The target is 2-amino-4-hydroxy-6-hydroxymethyldihydropteridine diphosphokinase from an unclassified Halomonas.

Target sequence: MSLVCLSLGSNVDPATHLGACFEALTRTFDAVRISRVFESEPVGCQAAVNFFNAVVAFESDWSPQALNAWTKAQEAALNPRAPRSRHAPRALDIDLLSVGDTCADFEGFTLPRQDITHYAFVLKPLAELLPNERHPRCKTPYATLFARADFSDQPLWPVAFSFRGVAISP

Starting nanobody, numbered sequentially along the chain: QVQLVESGGGLVQSGDSLRLSCTASGRLSDIAYAGWYRQAPGKRRELVADITDEGDTTYADSVKGRFTISRDNTKDTVYLQMNSLKPEDTAVYYCNAMFLRGRGFYWGKGTQVTVSS

Modelled complex:
């Protein structure tokens, strides 16, 4: 059993698409923990729709490859088939952030994912959910990583969000 | 860590009643959501009924009027009162609950309900 962390994002009807993802996660895995939901502005695009982002954590004995494949299957079920650019609408974006202490390159992904330290919309919800868990490579607690980071150029704020009638993000 | 324990299952006859209980053990005491799900052989797990900490409930169409979900906040226990049981209610019944402090959704191991003609 390893602690698995996922990053979730959506800028197309995010209440519906994040909700569907939370449902799939809680139906598939046990002890699924869900962060608050945050809103962020896309970089360099005034007219672009903001993203909603969350982090999810659970324990699993699935391999990193099986977990990554599962995330891609969920994305494929909901996203447009042929994304045209980096700024194309994303009904659901699921990224495998970490699987326990694994530090390795795989076909098509790397663990731990660099997003953990590069993006406020990943590290903030991750640090709130798992403040005392340590980054797999540098061994620093996530709360400490967030406290040391300079994300002044990445505006991020919590938003109200309910799942199964519960305000998981008040 | 947190464990959900279902009890109250068993073998009964059509028309009988059963009361299922789902009790949290461990250090989390503030259930924000609880749901009863069931899985018959060869079928997918389906929602039967759920309840929030504000008392809002949802029921599957197949059980409306026969089943009642309720909770006892003082004991971290959620109940499913199952009246007028039918053979098609035969399944393993699972509790799923969310706790605010842990922000986690947990499954119980399930309890078998078998309804004979």
């Amino acid at each position: 059993m390893s602690l698995v962390c996922l990053s979730l994002g959506s800028n197309v009807d995010p209440a519906t698409h994040l909700g569907a993802c939370f449902e799939a996660l809680t139906r598939t895995f046990d002890a699924v923990r869900i962060s608050r939901v945050f809103e962020s502005e896309p970089v360099g695009c005034q007219a672009a729709v903001n993203f909603f982002n969350a982090v999810v954590a659970f324990e699993s004995d699935w391999s990193p490859q099986a977990l990554n494949a599962w995330t891609k299957a969920q994305e494929a079920a909901l996203n447009p088939r042929a994304p045209r650019s980096r700024h194309a609408p994303r009904a659901l974006d699921i990224d495998l952030l970490s699987v326990g202490d694994t530090c390795a390159d795989f076909e098509g992904f790397t663990l731990p994912r660099q997003d953990i330290t590069h993006y406020a919309f990943v590290l903030k919800p991750l640090a709130e959910l798992l403040p005392n868990e340590r980054h797999p490579r540098c061994k620093t607690p996530y709360a400490t990583l967030f406290a040391r980071a300079d994300f002044s150029d990445q505006p991020l704020w919590p938003v109200a969000f309910s799942f199964r009638g519960v305000a998981i993000s008040p | 860590q947190v464990q959900l324990v279902e009890s109250g299952g068993g073998l009964v006859q059509s028309g009988d009643s059963l009361r299922l209980s789902c009790t949290a053990s461990g250090r989390l005491s503030d259930i924000a959501y609880a749901g009863w799900y069931r899985q018959a052989p060869g079928k997918r797990r389906e929602l039967v009924a759920d309840i929030t900490d504000e008392g809002d409930t949802t029921y599957a169409d197949s059980v409306k009027g026969r089943f009642t979900i309720s909770r006892d906040n003082t004991k971290d226990t959620v109940y499913l009162q199952m009246n007028s049981l039918k053979p098609e209610d035969t399944a393993v019944y699972y509790c799923n609950a969310m706790f605010l402090r842990g922000r986690g959704f947990y499954w119980g191991k399930g309890t078998q309900v078998t309804v004979s003609s």

All structures and binding effects described here are inferred by computation, not observed in experiments.

Binder Asp30, in CDR1, has no stable contact with the target. Does p.Asp30Ser make the nanobody a weaker binder?

Result: No, it is predicted to be a stronger one, and this mutant becomes the parent sequence. Ser30 makes no stable contact either, so the contacts do not explain the gain.

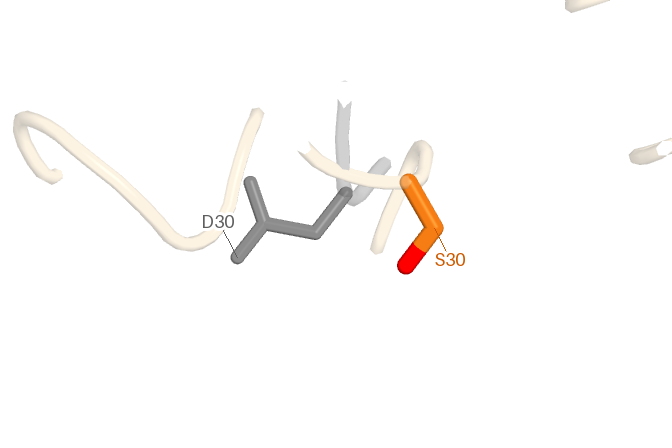
The p.Asp30Ser site, with the old side chain gray and the new one orange; target residues, blue in close-ups, are too distant to appear here. These views use one predicted model apiece and draw its polar contacts as dashes; the text goes by what most predictions agree on, which may be fewer bonds.

Binder Tyr106, in CDR3, rests against target Ala31. Is p.Tyr106Trp affinity-enhancing, affinity-reducing or affinity-neutral?

Result: Strongly affinity-reducing, by prediction. The mutant cannot be placed reliably on the target, so its contacts are unknown. The larger ring may not fit.

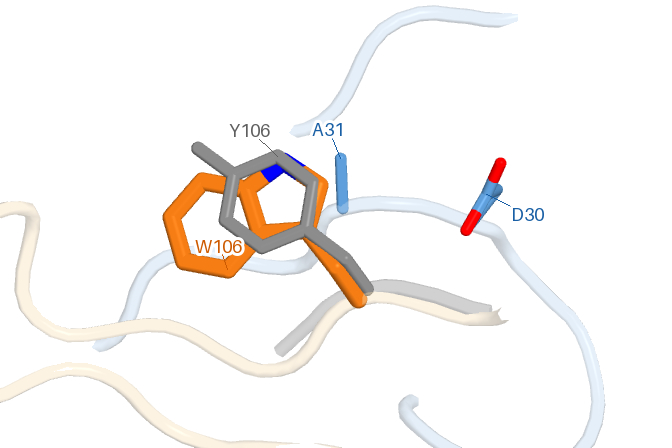
Binder p.Tyr106Trp beside target Asp30 and Ala31.

How would p.Tyr106Ile, which replaces the same ring on target Ala31 with a branched aliphatic group, change the interaction?

Result: It is expected to weaken it greatly, again without a dependable binding orientation. Since tryptophan also fails, tyrosine's particular shape or hydroxyl may matter more than hydrophobicity.

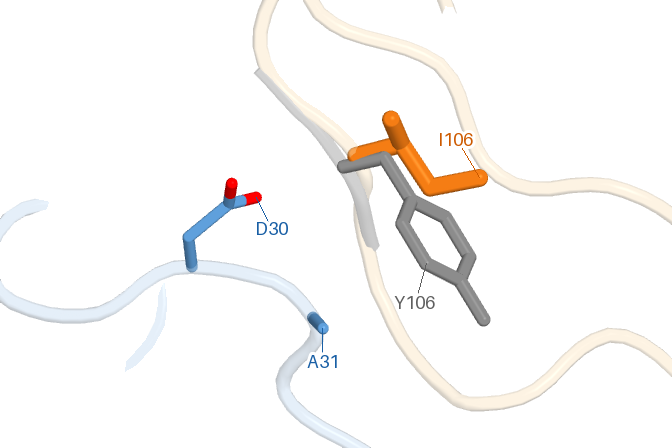
Binder p.Tyr106Ile overlaid on the parent's pose, with target Asp30 and Ala31.

In CDR3, binder Gly102 hydrogen-bonds through its backbone to target Arg33, while binder Gly104 grazes target Val32 and Arg33. Could p.Gly102Asp with p.Gly104Trp cost the binder some grip?

Result: Yes, the modelled grip loosens sharply. Asp102 keeps the bond and Trp104 lies against target Ala31 and Arg33. Despite added packing elsewhere, binder Trp107 loses its backbone bond to target Asp30. The bulky indole may displace the loop, but neither mutation is tested alone.

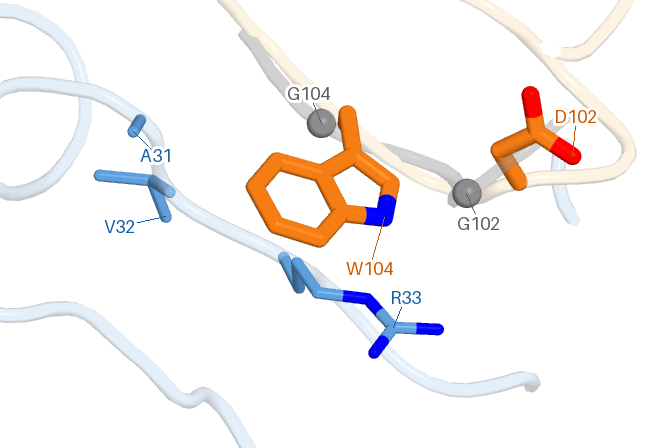
Binder p.Gly102Asp and p.Gly104Trp with target Ala31, Val32 and Arg33.

The mutation p.Gly104Ala adds a methyl group to that same binder glycine beside target Val32 and Arg33. If built, would this mutant beat the parent sequence at binding?

Result: Most likely yes, the prediction says, and it becomes the parent sequence. Ala104 packs against target Ala31 and Arg33, although binder Arg103 loses its bonds to target Ile34 and Ser35. A methyl plausibly fills a small gap and steadies the loop without crowding it.

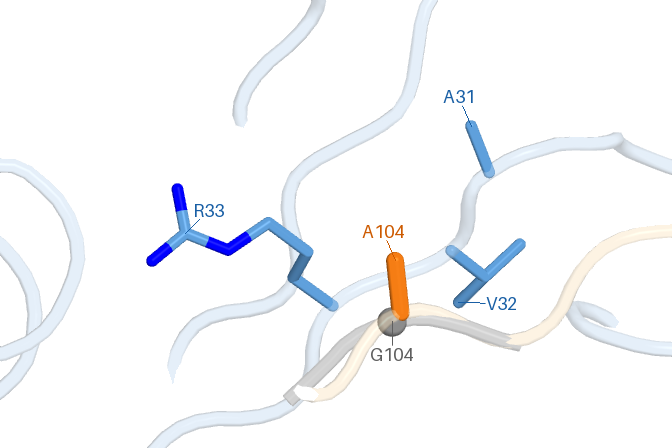
Binder p.Gly104Ala with target Ala31, Val32 and Arg33.

The backbone of binder Gly102 still bonds to target Arg33. Does p.Gly102Pro weaken or strengthen the grip?

Result: It weakens the predicted grip. Pro102 loses the bond and only brushes Arg33, and binder Ala104 leaves target Ala31, though some packing appears elsewhere. Proline, with its constrained backbone and no amide hydrogen, probably disrupts the bonding geometry.

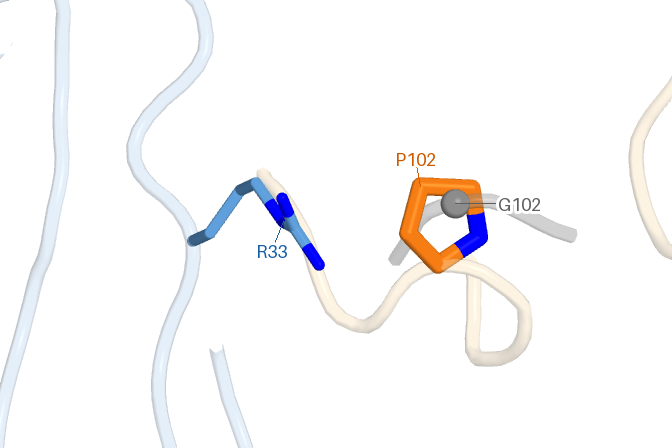
Binder p.Gly102Pro beside target Arg33.

Binder Phe105 sits against target Thr26 and Phe163 and pairs its backbone with those of target Ala31 and Val32; binder Gly102 bonds to target Arg33. Do p.Gly102Glu and p.Phe105Tyr together make a weaker binder?

Result: No, a stronger one is predicted, and both enter the parent sequence. Those contacts persist, and Tyr105 also reaches target Ile34. Binder Arg103 regains bonds to the backbone of target Ile34 and Ser35, and binder Thr52 meets target Val166, while binder Ala104 leaves target Ala31. Glutamate may complement the positive charge of Arg33 while tyrosine preserves aromatic packing, but their contributions cannot be separated.

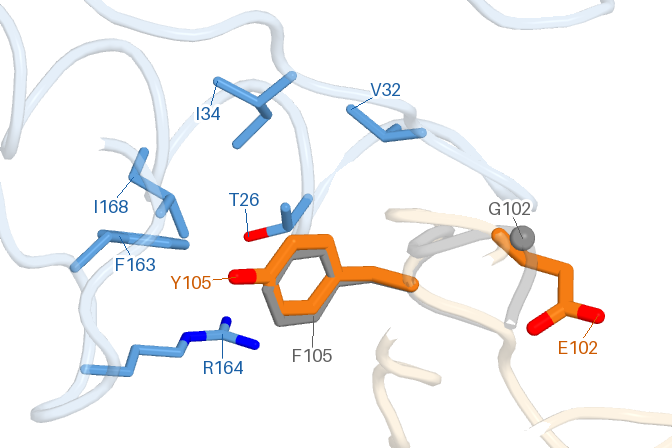
Binder p.Gly102Glu and p.Phe105Tyr, with target residues including Thr26, Ile34 and Phe163.

Binder Arg103 now hydrogen-bonds to the backbone of target Ile34, Ser35 and Ile168. Which category fits p.Arg103Met: affinity-enhancing, affinity-reducing or affinity-neutral?

Result: Affinity-reducing, by a wide computed margin. Met103 merely skims target Val32, Arg33 and Ile34. Methionine is long and flexible but cannot donate hydrogen bonds to backbone carbonyls as arginine's side chain does, which probably explains the loss.

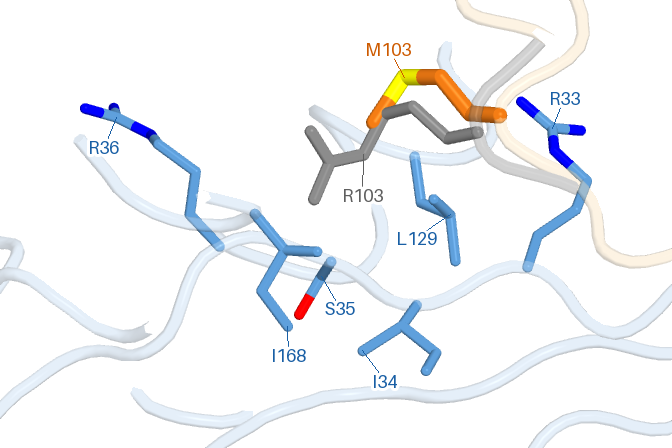
Binder p.Arg103Met, with target residues including Ile34, Ser35 and Ile168.

Binder Tyr33, in CDR1, leans on target Arg164, and binder Tyr106 on target Ala31. How would p.Tyr33Phe with p.Tyr106Met change the interaction?

Result: It would weaken it substantially, according to the model. Both residues keep their partners, and Phe33 adds target Val166. However, binder Thr52 loses Val166, and binder Arg45 loses its backbone bond to target Arg27. The earlier sensitivity of position 106 makes methionine a suspect, without clearing phenylalanine.

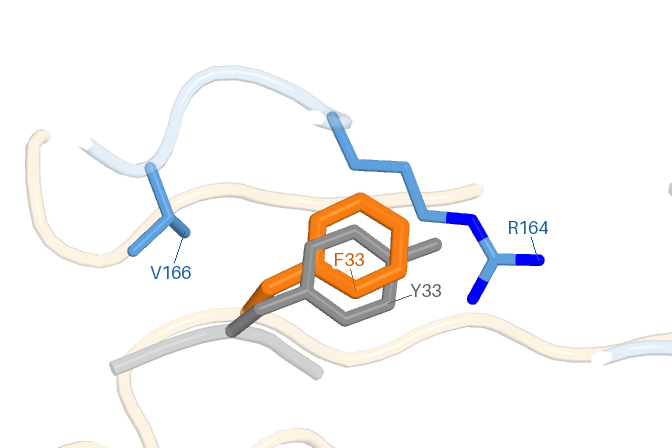
Binder p.Tyr33Phe with target Arg164 and Val166.

Binder Tyr105 nestles among target Thr26, Ile34 and Phe163, its backbone paired with target Ala31 and Val32. Could p.Tyr105Asn cost some grip?

Result: Yes, the predicted grip loosens greatly. Asn105 retains the backbone pairing and Thr26 but loses Ile34 and Phe163, and other contacts rearrange. A short polar side chain apparently cannot cover this hydrophobic patch, and backbone pairing does not seem enough by itself.

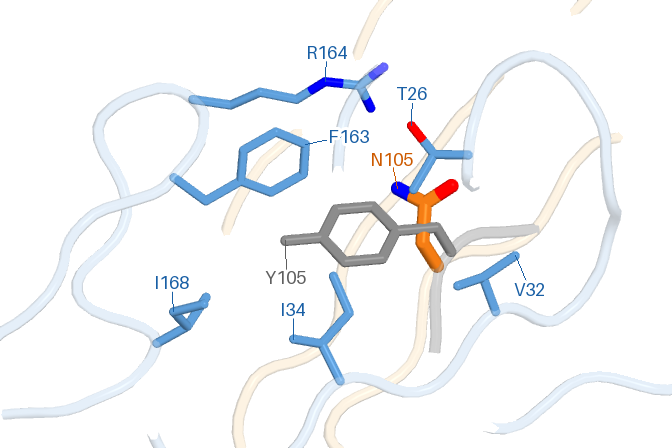
Binder p.Tyr105Asn, with target residues including Thr26, Ile34 and Phe163.

Binder Asp53, in CDR2, has no lasting target contact. Would a p.Asp53Ser mutant outbind the parent sequence?

Result: Probably not; they are predicted to be about even, and the parent stays. Ser53 also lacks a lasting contact, which may explain the tolerance, although binder Trp107 stops packing against target Arg27.

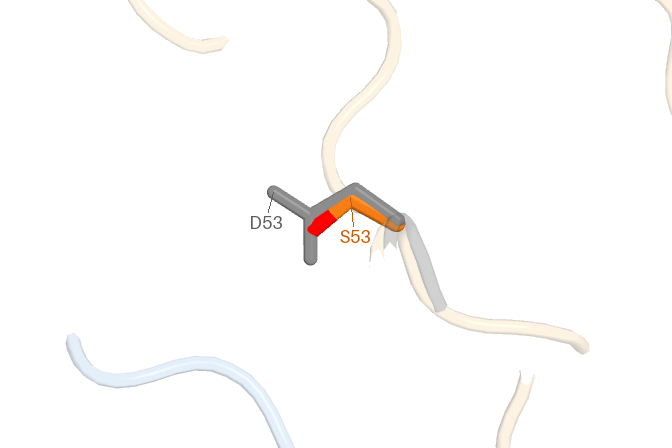
Binder p.Asp53Ser, with no target residue near enough to draw.

The mutation p.Arg103Tyr replaces the binder arginine bonded to the backbone of target Ile34, Ser35 and Ile168. Does it enhance affinity, reduce it or leave it alone?

Result: It greatly reduces predicted affinity. Tyr103 makes only glancing contact with target Val32, Arg33 and Ile34, and binder Ala104's return to target Ala31 does not compensate. A hydroxyl on a rigid ring seems unable to reproduce the bonding of arginine's guanidinium group.

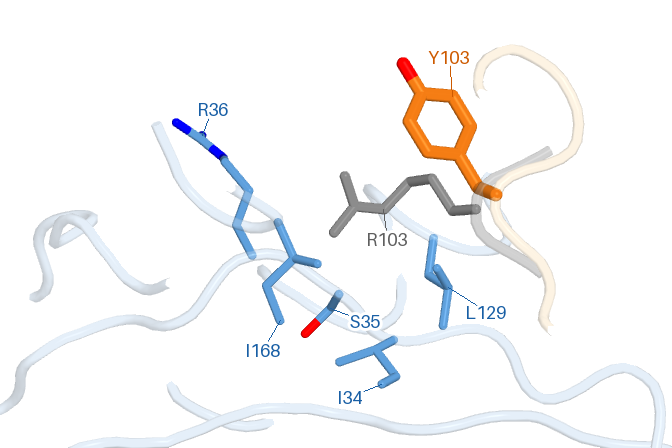
Binder p.Arg103Tyr with target Ile34, Ser35, Arg36, Leu129 and Ile168.

Binder Asn96, in CDR3, hydrogen-bonds to target Arg164, while binder Arg103 holds the same target backbone groups. Do p.Asn96Phe and p.Arg103Leu make a weaker binder?

Result: Yes, a much weaker one is expected, with no trustworthy pose. Both mutations remove hydrogen-bonding side chains. Losing arginine could suffice, so the cost at position 96 remains unknown.

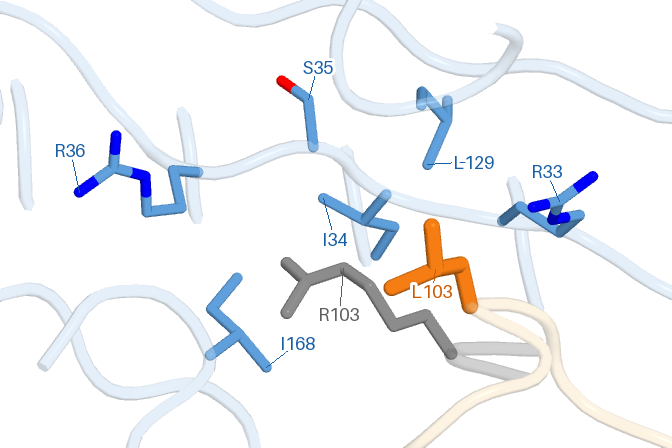
Binder p.Arg103Leu overlaid on the parent's pose, near target Ile34, Ser35 and Ile168.

Binder Ala104 touches target Arg33, and binder Tyr105 covers target Thr26, Ile34 and Phe163. Is p.Ala104Val with p.Tyr105Leu affinity-enhancing, affinity-reducing or affinity-neutral?

Result: Severely affinity-reducing in the prediction. The binder shifts to another surface, with Val104 brushing target Arg36 and Glu128, and Leu105 against target Phe146 and Ala147. Branching at 104, loss of the ring at 105, or both may undermine the original fit.

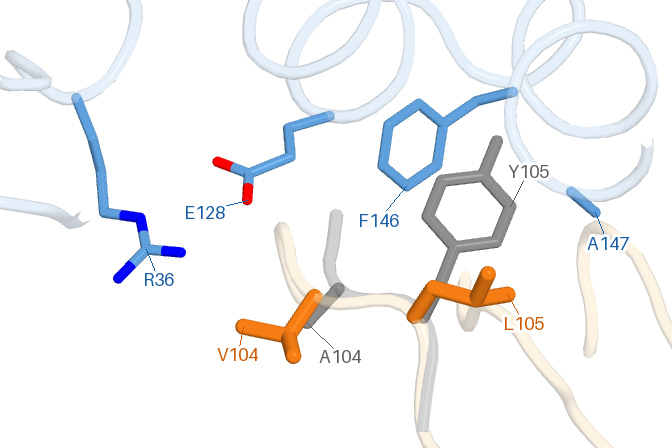
Binder p.Ala104Val and p.Tyr105Leu, with the parent superimposed, beside target Arg36, Glu128, Phe146 and Ala147.

Binder Thr52, in CDR2, lies against target Gly165 and Val166, and binder Glu102 bonds through its backbone to target Arg33. How would p.Thr52Trp with p.Glu102Asp alter the interaction?

Result: It is computed to weaken it greatly. Asp102 keeps the bond, but Trp52 retains only Gly165, and binder Tyr37 loses target Arg27. Tryptophan may be too large for this target loop, though the shorter acid could also contribute.

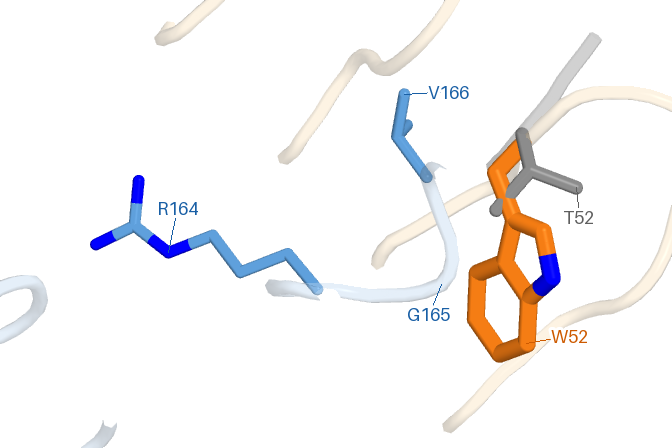
Binder p.Thr52Trp with target Arg164, Gly165 and Val166.

Binder Tyr33 rests on target Arg164. Could p.Tyr33Leu cost the binder some of its hold?

Result: Yes, the modelled hold is far looser. Leu33 still touches Arg164, but binder Thr52 loses target Gly165 and Val166, while binder Arg103 picks up target Arg36. Tyrosine's flat, polar-tipped ring may suit Arg164 better and help seat Thr52.

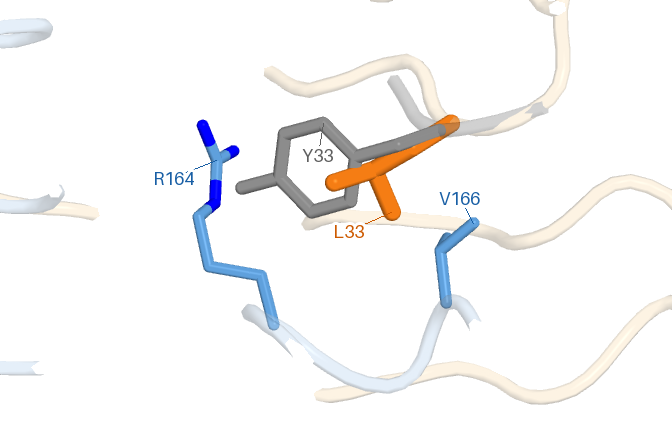
Binder p.Tyr33Leu with target Arg164 and Val166.

Binder Tyr33 contacts target Arg164, and binder Arg103 bonds to target Ile34, Ser35 and Ile168. If a mutant carrying p.Tyr33Thr and p.Arg103Tyr were built, would it beat the parent sequence?

Result: Probably not; it is predicted to fall far short, and no reliable complex emerges. Because p.Arg103Tyr is already damaging alone, threonine's share cannot be judged.

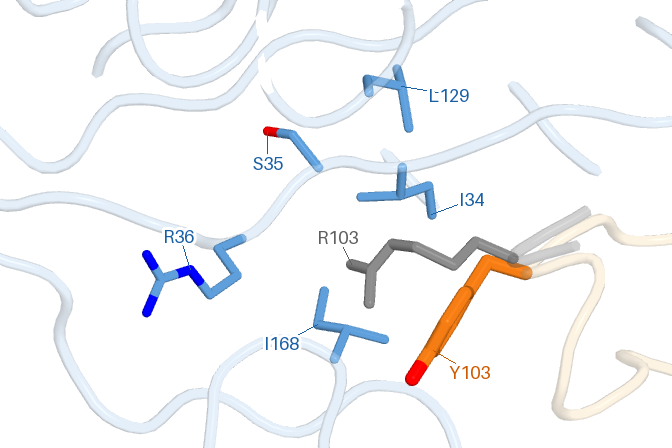
Binder p.Arg103Tyr beside target Ile34, Ser35, Arg36, Leu129 and Ile168.

The best design carries p.Asp30Ser, p.Gly102Glu, p.Gly104Ala and p.Phe105Tyr. Its interface is modelled with confidence, and it is predicted to bind far better than the starting nanobody.

Final sequence: QVQLVESGGGLVQSGDSLRLSCTASGRLSSIAYAGWYRQAPGKRRELVADITDEGDTTYADSVKGRFTISRDNTKDTVYLQMNSLKPEDTAVYYCNAMFLRERAYYWGKGTQVTVSS

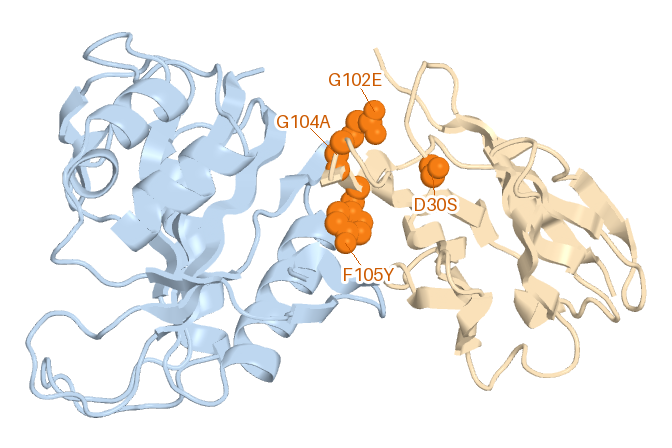
The final complex, with the target pale blue, the binder pale orange and the mutated side chains as orange spheres.

Against this target, the predictions favor a CDR3 that pairs with the strand at target Ala31 and Val32. They call for arginine at binder position 103 to bond to the target backbone, a small alanine at 104 against target Arg33, an aromatic ring at 105 over target Thr26, Ile34 and Phe163, and tyrosine at 106 on target Ala31. Glutamate at binder position 102 is favored in combination with Tyr105, and serine at binder position 30 helps without a stable contact.

Around this core, the favored design keeps binder Tyr33, Tyr37, Thr52 and Asn96 on the target's Arg164 to Val166 segment, and framework residues Tyr37, Arg45 and Trp107 around target Arg27. The predictions discourage proline at binder position 102, replacing binder Arg103 or Tyr106, and removing the rings at binder positions 33 and 105. Extra bulk at binder positions 52 and 104 and aspartate at 102 also look risky, though that evidence comes only from double mutants.